# Fitting a nanobody to the helices of a HEPN domain

A histidine sits on one helix of our target, a HEPN domain-containing protein, offering both a flat ring to pack against and nitrogens for hydrogen bonding. The binder that meets it is a nanobody, whose recognition loops are CDR1, CDR2 and CDR3. Every structure and outcome here is a computed prediction rather than a laboratory measurement.

Target sequence: MAEMSDHQDSDHFSYERTWDEIESMLDKAERKLNFHQLKMHQYRSKSKAWMFHARNFKALQGVVKTLRWTLGDKNIKHPLE

Starting nanobody: ELQLVESGGGLVQAGGSLTVSCAASGFTFSKYLMGWSRQAPGKERELVAGIDYNGITVYADTVKGRFTISRDNAKNTLYLQMNSLKPEDTAMYYCARLDIDPDDGDYRSVYWGQGTQVTVSG

Modelled complex:
């Protein structure tokens, strides 16, 4: 018998996300990461525009790292570090 | 050893077009964000175009619609096609590898080539 799962699909939650969907999200996150990195190079250090892009860059670094770890990237051992 | 060697600069009349190129070596070109910066006499360097390794591009407002950055990862070459050139585009154009330095307060690090002069007359 298969073990019972504590988690079931609901209006707010699904366990049916595929590897292809996660890979697609990683691709989108990497594109956004690179966009913000490029934009950071356009603006003066510590300007409002630079700070906006730098914050997004840092946030997306965490997103990309977590998605790569989730997909089994062996180079990402500790995504929270 | 990291090298960025620009070429293709020259004198062109206003309204004309020019392509500058950058040959990259000493690093895995396809894994880096690249850009073109320019510096006119008495002015600060300005990133006019940037490109990631997947083809996402950014442009300075002053060149949007006129300049196109591209890369050929198989040839380790970065390009800038400049159309509808204006005298204010006159500058030394530098190939740039755009990096992150986590120890720098602004997180940015840039490796520059030697530059190629673009002069727009008239």
């Amino acid at each position: 018998m298969a073990e019972m799962s504590d988690h079931q699909d609901s209006d707010h939650f699904s366990y049916e996300r595929t590897w292809d969907e996660i890979e697609s999200m990683l691709d989108k996150a990497e594109r956004k990461l690179n966009f913000h990195q490029l934009k950071m190079h356009q603006y003066r250090s510590k300007s409002k525009a630079w700070m906006f892009h730098a914050r997004n860059f840092k946030a997306l670094q965490g997103v990309v790292k977590t998605l790569r770890w989730t997909l089994g990237d062996k180079n990402i051992k500790h995504p929270l570090e | 050893e990291l090298q960025l060697v620009e070429s293709g600069g020259g004198l062109v009349q206003a309204g004309g077009s020019l392509t500058v190129s950058c040959a990259a070596s000493g690093f895995t070109f396809s894994k880096y964000l690249m850009g073109w910066s320019r510096q006119a006499p008495g002015k600060e360097r300005e990133l006019v175009a940037g490109i990631d390794y997947n083809g996402i591009t950014v442009y300075a407002d002053t060149v949007k619609g006129r300049f196109t950055i591209s890369r050929d990862n198989a040839k380790n070459t970065l390009y800038l096609q400049m159309n509808s050139l204006k005298p204010e585009d006159t500058a030394m154009y530098y190939c740039a590898r755009l990096d992150i330095d986590p120890d720098d307060g602004d997180y940015r690090s840039v490796y520059w080539g030697q530059g190629t002069q673009v002069t727009v007359s008239g």

Numbering runs sequentially along each chain, with no antibody scheme. Residues belong to the binder unless marked as the target's.

In the starting model, CDR3 surrounds that histidine, target H41, with L98, D99 and R108, while I100 rests on target Q37 and F57. CDR2 follows the helix from target R31 to Q42, and L33 of CDR1 covers target Q37 and L38. This design is the first reference. Each variant is built on the current reference and replaces it only if predicted to bind better.

## CDR3 and the histidine

Pairing L98->I with S109->P in CDR3 leaves a far weaker predicted binder. L98 lies against target H41, which S109 only grazes, and the variant has no reliable placement. Isoleucine branches closer to the backbone and proline restricts it, so either could distort the loop.

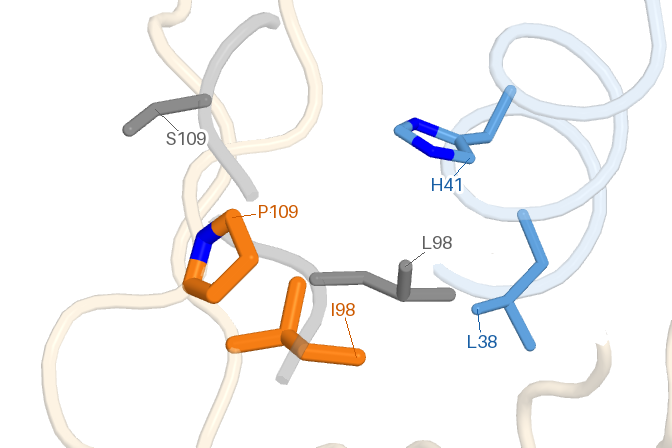
L98->I and S109->P beside target L38 and H41, with old side chains in gray, new ones in orange and target residues in blue. Dashes in these pictures mark polar contacts in a single prediction; only those that persist from model to model count as bonds in the text.

The predicted affinity of the D106->Y, S109->T variant comes out far behind the reference. D106 sits against target S45 and W50, where a bulky ring may not fit. The model cannot place this variant confidently, so the threonine's part is unknown.

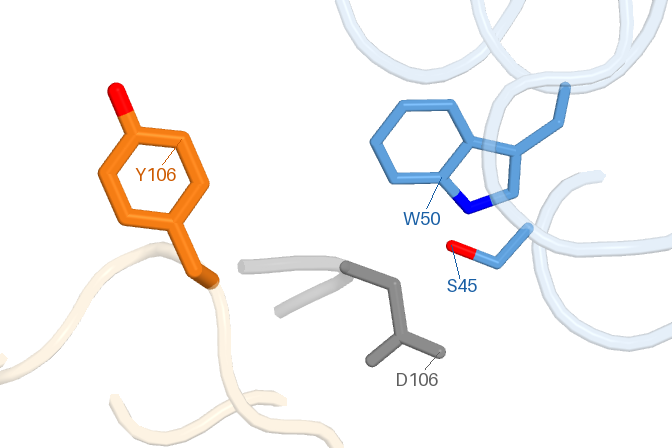
D106->Y near target S45 and W50, overlaid on the reference pose.

With D99->L and Y107->D in CDR3, the nanobody is expected to bind far worse. D99 hydrogen bonds to target H41 through backbone, and Y107 leans on target K58. No dependable pose emerges. Aspartate might seem a natural partner for lysine, but it gives up the ring's broad packing surface.

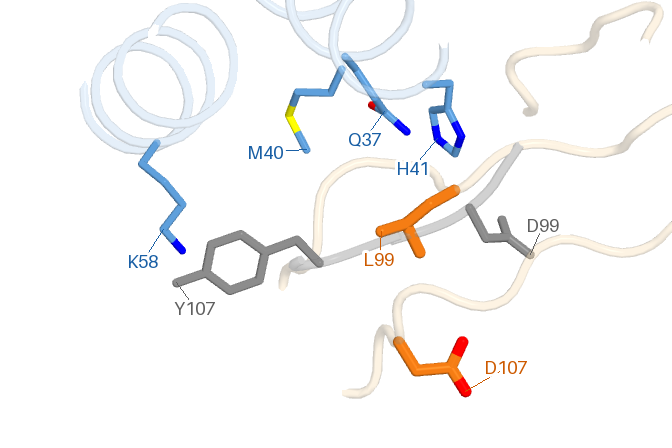
Y107->D and D99->L on the reference pose, with target Q37, M40, H41 and K58.

## Both loops along the helix

G50->L in CDR2 and G105->A in CDR3 make for a much weaker binder in the model, with no settled pose. The glycines only brush target L38 and W50, respectively. That can look like room to fill, but glycine may be needed for tight clearance or an unusual backbone bend.

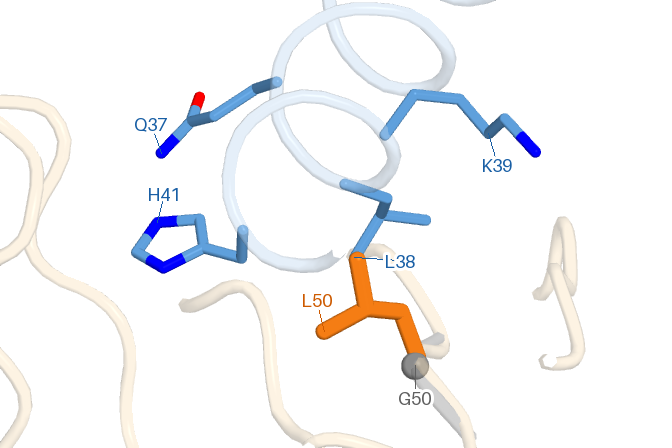
G50->L on the reference pose, near target Q37, L38, K39 and H41.

For D52->V with R108->Y, computed affinity falls far short of the reference. D52 hydrogen bonds to target N34, while R108 bonds to the backbone of target M40 and Y43 and lies against target M40, H41 and W50. The new contacts are uncertain, but valine's side chain cannot hydrogen bond, and tyrosine lacks arginine's flexible reach.

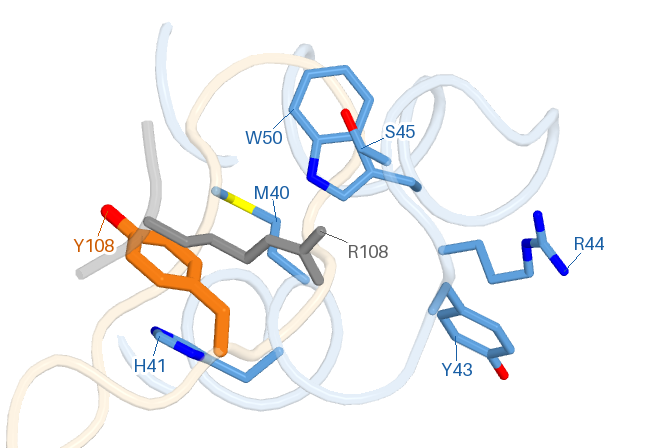
R108->Y overlaid on the reference pose among target M40, H41, Y43 and W50.

With G50->N accompanying R108->Y instead, predicted binding is again far worse. Asparagine adds bulk near target L38, and the arginine's bonds are again given up. The shared tyrosine is a suspect, though neither variant isolates it or yields a trustworthy pose.

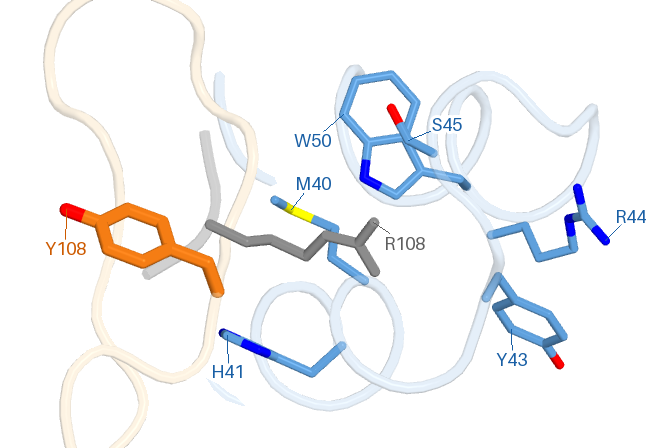
R108->Y from this variant on the reference pose, beside target M40, H41, S45 and W50.

Y53->I in CDR2 and I100->L in CDR3 leave the nanobody far weaker by prediction, its position unresolved. Y53 both touches and hydrogen bonds to target N34, and I100 fits against target Q37 and F57. Leucine keeps isoleucine's size but moves its branch, which could spoil a close fit.

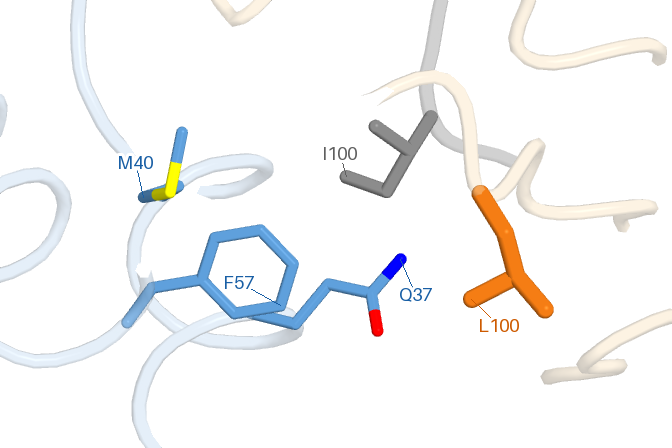
I100->L beside target Q37, M40 and F57.

The modelled affinity of Y59->E with I100->L also comes out behind the reference, though less severely. Y59, in CDR2, makes a backbone hydrogen bond with target Q42 that glutamate could in principle keep. That casts suspicion on the leucine, but the pose is too uncertain to confirm it.

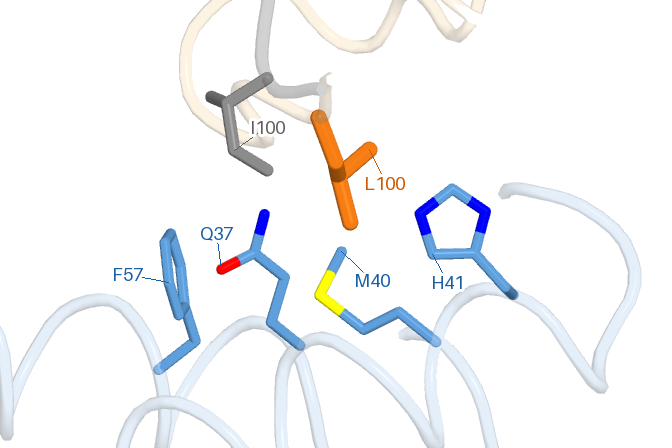
I100->L with target Q37, M40, H41 and F57.

## CDR2 at target N34

With D52->S and I56->V in CDR2, the nanobody is predicted to bind better, and this variant becomes the reference. S52 still touches target N34 but loses the aspartate's hydrogen bond. V56 keeps the contacts with target R31 and F35 and adds target N34.

Nearby, N54 gains a hydrogen bond to target N34 and a backbone hydrogen bond with target R31, while framework E44 forms a salt bridge with target R44. Smaller side chains may let the loop settle against the helix, although the credit cannot be divided between them.

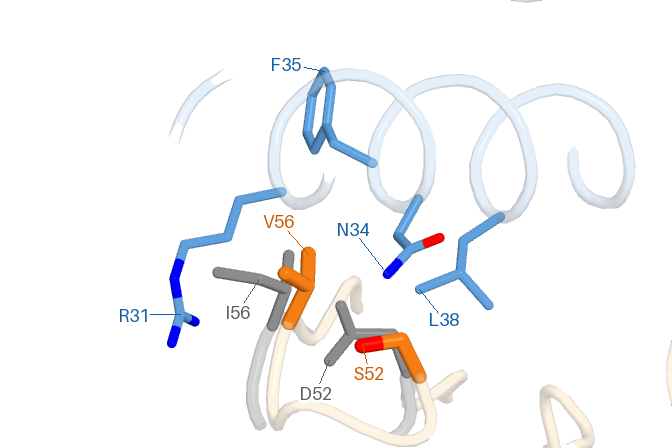
I56->V and D52->S against target R31, N34, F35 and L38.

## The helix from target N34 to Q42

D99->Y and R108->V leave a far weaker predicted binder than the new reference. Both original residues contact target H41, and valine cannot reproduce the arginine's bonds to the backbone of target M40 and Y43. Without a credible pose, the contacts do not reveal which mutation matters.

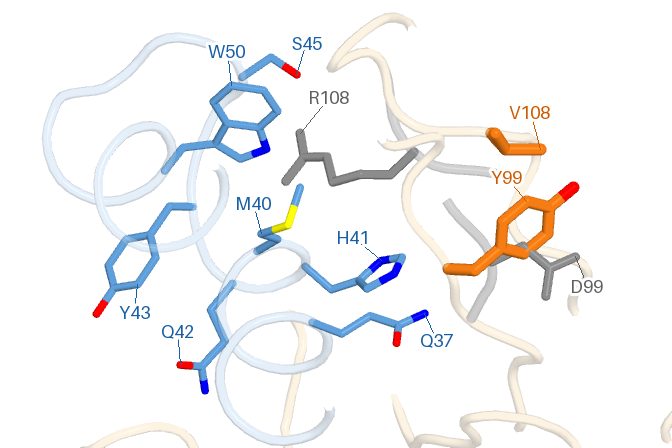
R108->V and D99->Y on the reference pose, around target M40, H41, Y43 and W50.

The expected affinity of the Y59->H, L98->S variant trails far behind. S98 still touches target H41 and even adds a hydrogen bond to it. However, H59 loses the backbone bond with target Q42, E44 loses its salt bridge, and R108 lets go of target Y43. One new polar contact apparently cannot repay those losses and the removal of leucine's nonpolar bulk.

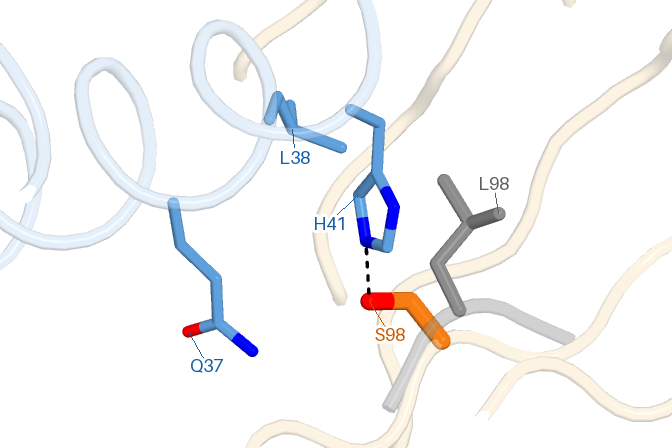
L98->S beside target Q37, L38 and H41.

With S52->T and I100->T, the model suggests much poorer binding and finds no convincing arrangement. In the reference, S52 meets target N34, and I100 nestles against target Q37, M40 and F57. Threonine may crowd the first site while being too small and polar for the second.

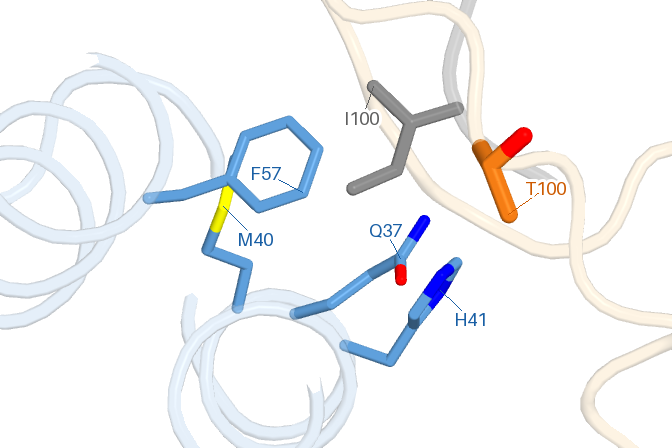
I100->T near target Q37, M40, H41 and F57.

## From target D27 and E30 across to F57

N54->K in CDR2 and R108->V in CDR3 leave a stronger predicted binder, and both carry forward into the reference. K54 gives up the hydrogen bond to target N34 but forms salt bridges with target D27 and E30. It packs along target E30 and R31 and keeps the backbone bond with the latter, despite their like charges.

V108 loses the arginine's hydrogen bonds and rests on target M40 and H41. Elsewhere, S52 gains a hydrogen bond to target N34, G105 gains a backbone bond with target K46, and Y107 reaches target F57. Charge pairing is a plausible source of the improvement. Since R108->V is tolerated here, D99->Y becomes the likelier culprit in their earlier pairing.

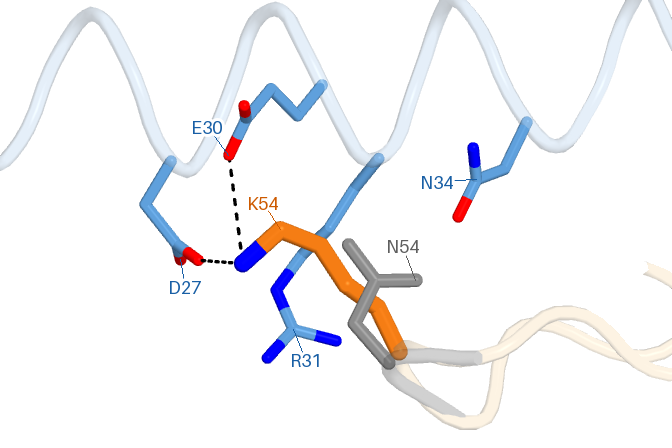
N54->K among target D27, E30, R31 and N34.

Set against this reference, the computed affinity of S52->N with I100->L comes out far behind, with no reliable pose. Asparagine may be too long to preserve serine's bond to target N34. Leucine again replaces the isoleucine against target Q37, M40 and F57, strengthening the inference that shape matters there.

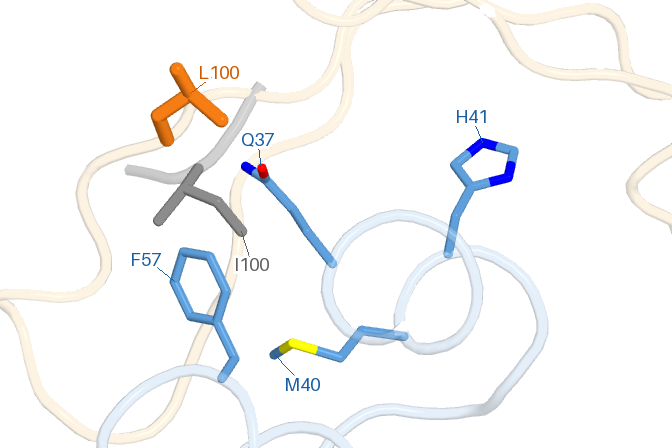
I100->L facing target Q37, M40, H41 and F57.

With K54->N and D106->G in place, the nanobody is expected to bind worse. N54 recovers its bond to target N34 but forfeits the salt bridges to target D27 and E30. G106 loses the aspartate's hydrogen bond to target S45 and only skims target M40 and W50. The recent gains at S52, G105 and Y107 vanish too. This supports a role for the lysine, though the glycine could share the blame.

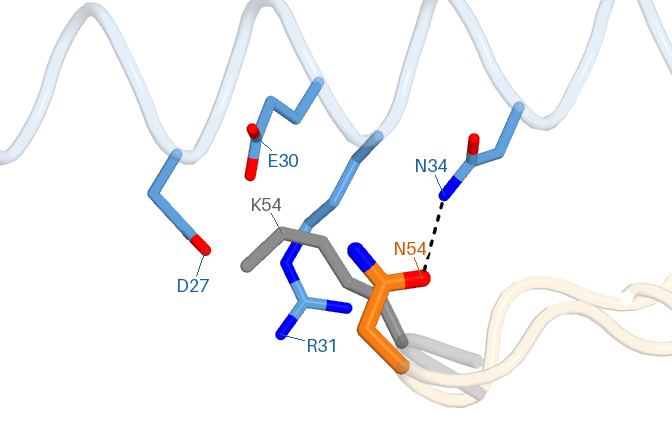
K54->N beside target D27, E30, R31 and N34.

## Packing around target F35, L38 and W50

V56->Y and I100->R produce a far weaker binder in the prediction, one that cannot be placed with confidence. V56 fits against target R31, N34 and F35, where tyrosine may be too large. Arginine brings length and charge to I100's largely nonpolar seat by target M40 and F57.

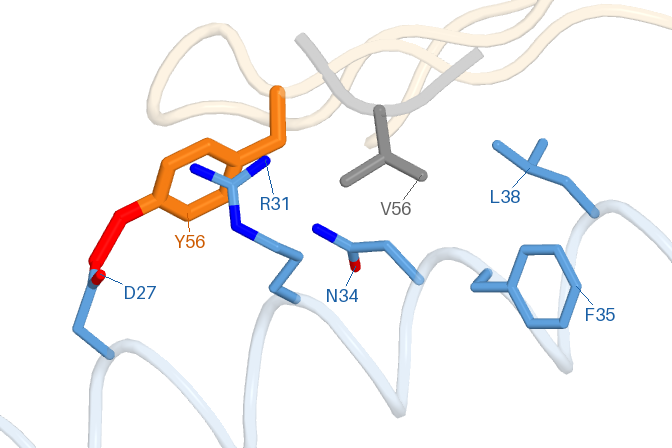
V56->Y with target R31, N34, F35 and L38.

The predicted affinity of the Y59->D, L98->V variant lands far below the reference. The original residues engage target Q42 and H41, respectively, and their replacements' contacts are unresolved. Like isoleucine and serine before it, valine may fail to cover the histidine as leucine does.

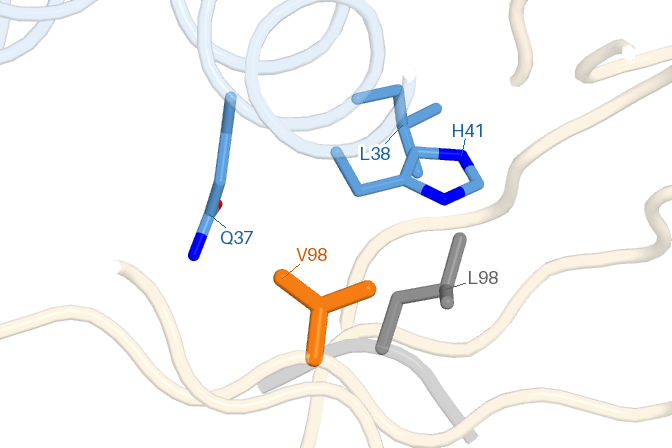
L98->V near target Q37, L38 and H41.

With D99->Q and D106->Y, modelled binding is far worse and the pose is doubtful. Tyrosine probably cannot mimic D106's short hydrogen-bonding reach to target S45. D99's bond with target H41 involves backbone, so any effect of its side chain may come through loop shape.

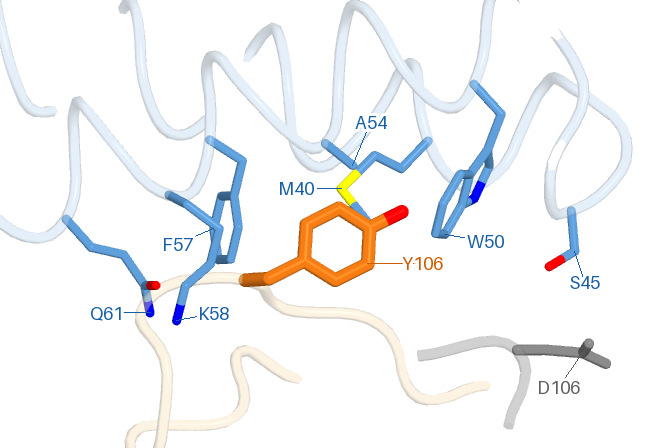
D106->Y on the reference pose, among target S45, W50, F57 and K58.

L33->V in CDR1 and G50->F in CDR2 leave a much weaker predicted binder with no clear docking position. Valine shortens the side chain covering target Q37 and L38. Phenylalanine, like leucine and asparagine earlier, may overfill the space where G50 approaches target L38.

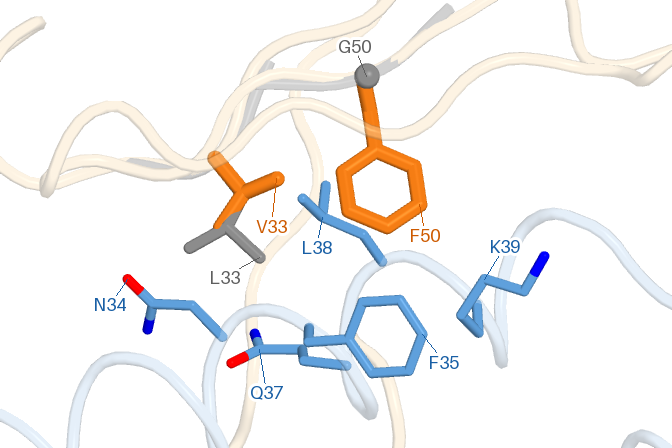
L33->V and G50->F on the reference pose, by target F35, Q37, L38 and K39.

## The whole interface

The best design overall carries D52->S, N54->K, I56->V and R108->V. It is predicted to bind far better than the starting nanobody, with moderate confidence in the modelled interface.

Final sequence: ELQLVESGGGLVQAGGSLTVSCAASGFTFSKYLMGWSRQAPGKERELVAGISYKGVTVYADTVKGRFTISRDNAKNTLYLQMNSLKPEDTAMYYCARLDIDPDDGDYVSVYWGQGTQVTVSG

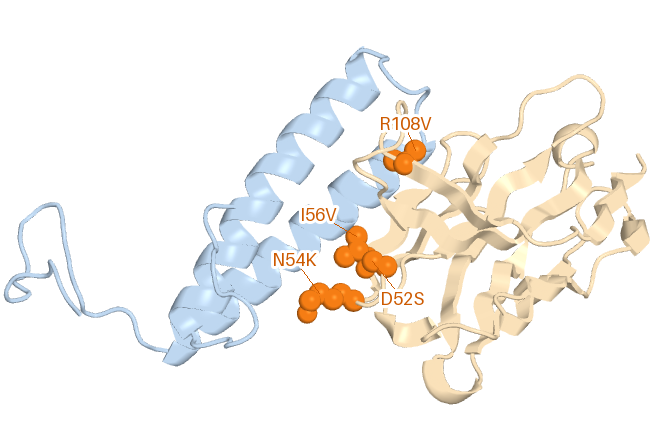
The final complex, with the target in pale blue, the binder in pale orange and side chains that differ from the start as orange spheres.

Along the target's helix, the predictions favor a compact CDR2 with a well-placed positive charge. That means lysine at 54 for target D27 and E30, a small polar residue at 52 beside Y53 for target N34, and a modest hydrophobe at 56 for target F35. L33 and V58 cover target L38, while Y59 keeps a backbone bond with target Q42.

Around target M40, H41 and F57, they favor closely fitted nonpolar side chains: leucine at 98 and isoleucine at 100, with valine acceptable at 108. D99 and D106 supply hydrogen bonds with target H41 and S45, and Y107 spreads its ring across target M40, W50, F57 and K58.

Because the mutations come in pairs, lessons about single positions remain inferences. Within that limit, the predictions favor keeping glycine at 50, avoiding new aromatic rings at 56, 99, 106 and 108, and resisting even conservative swaps at 98 and 100.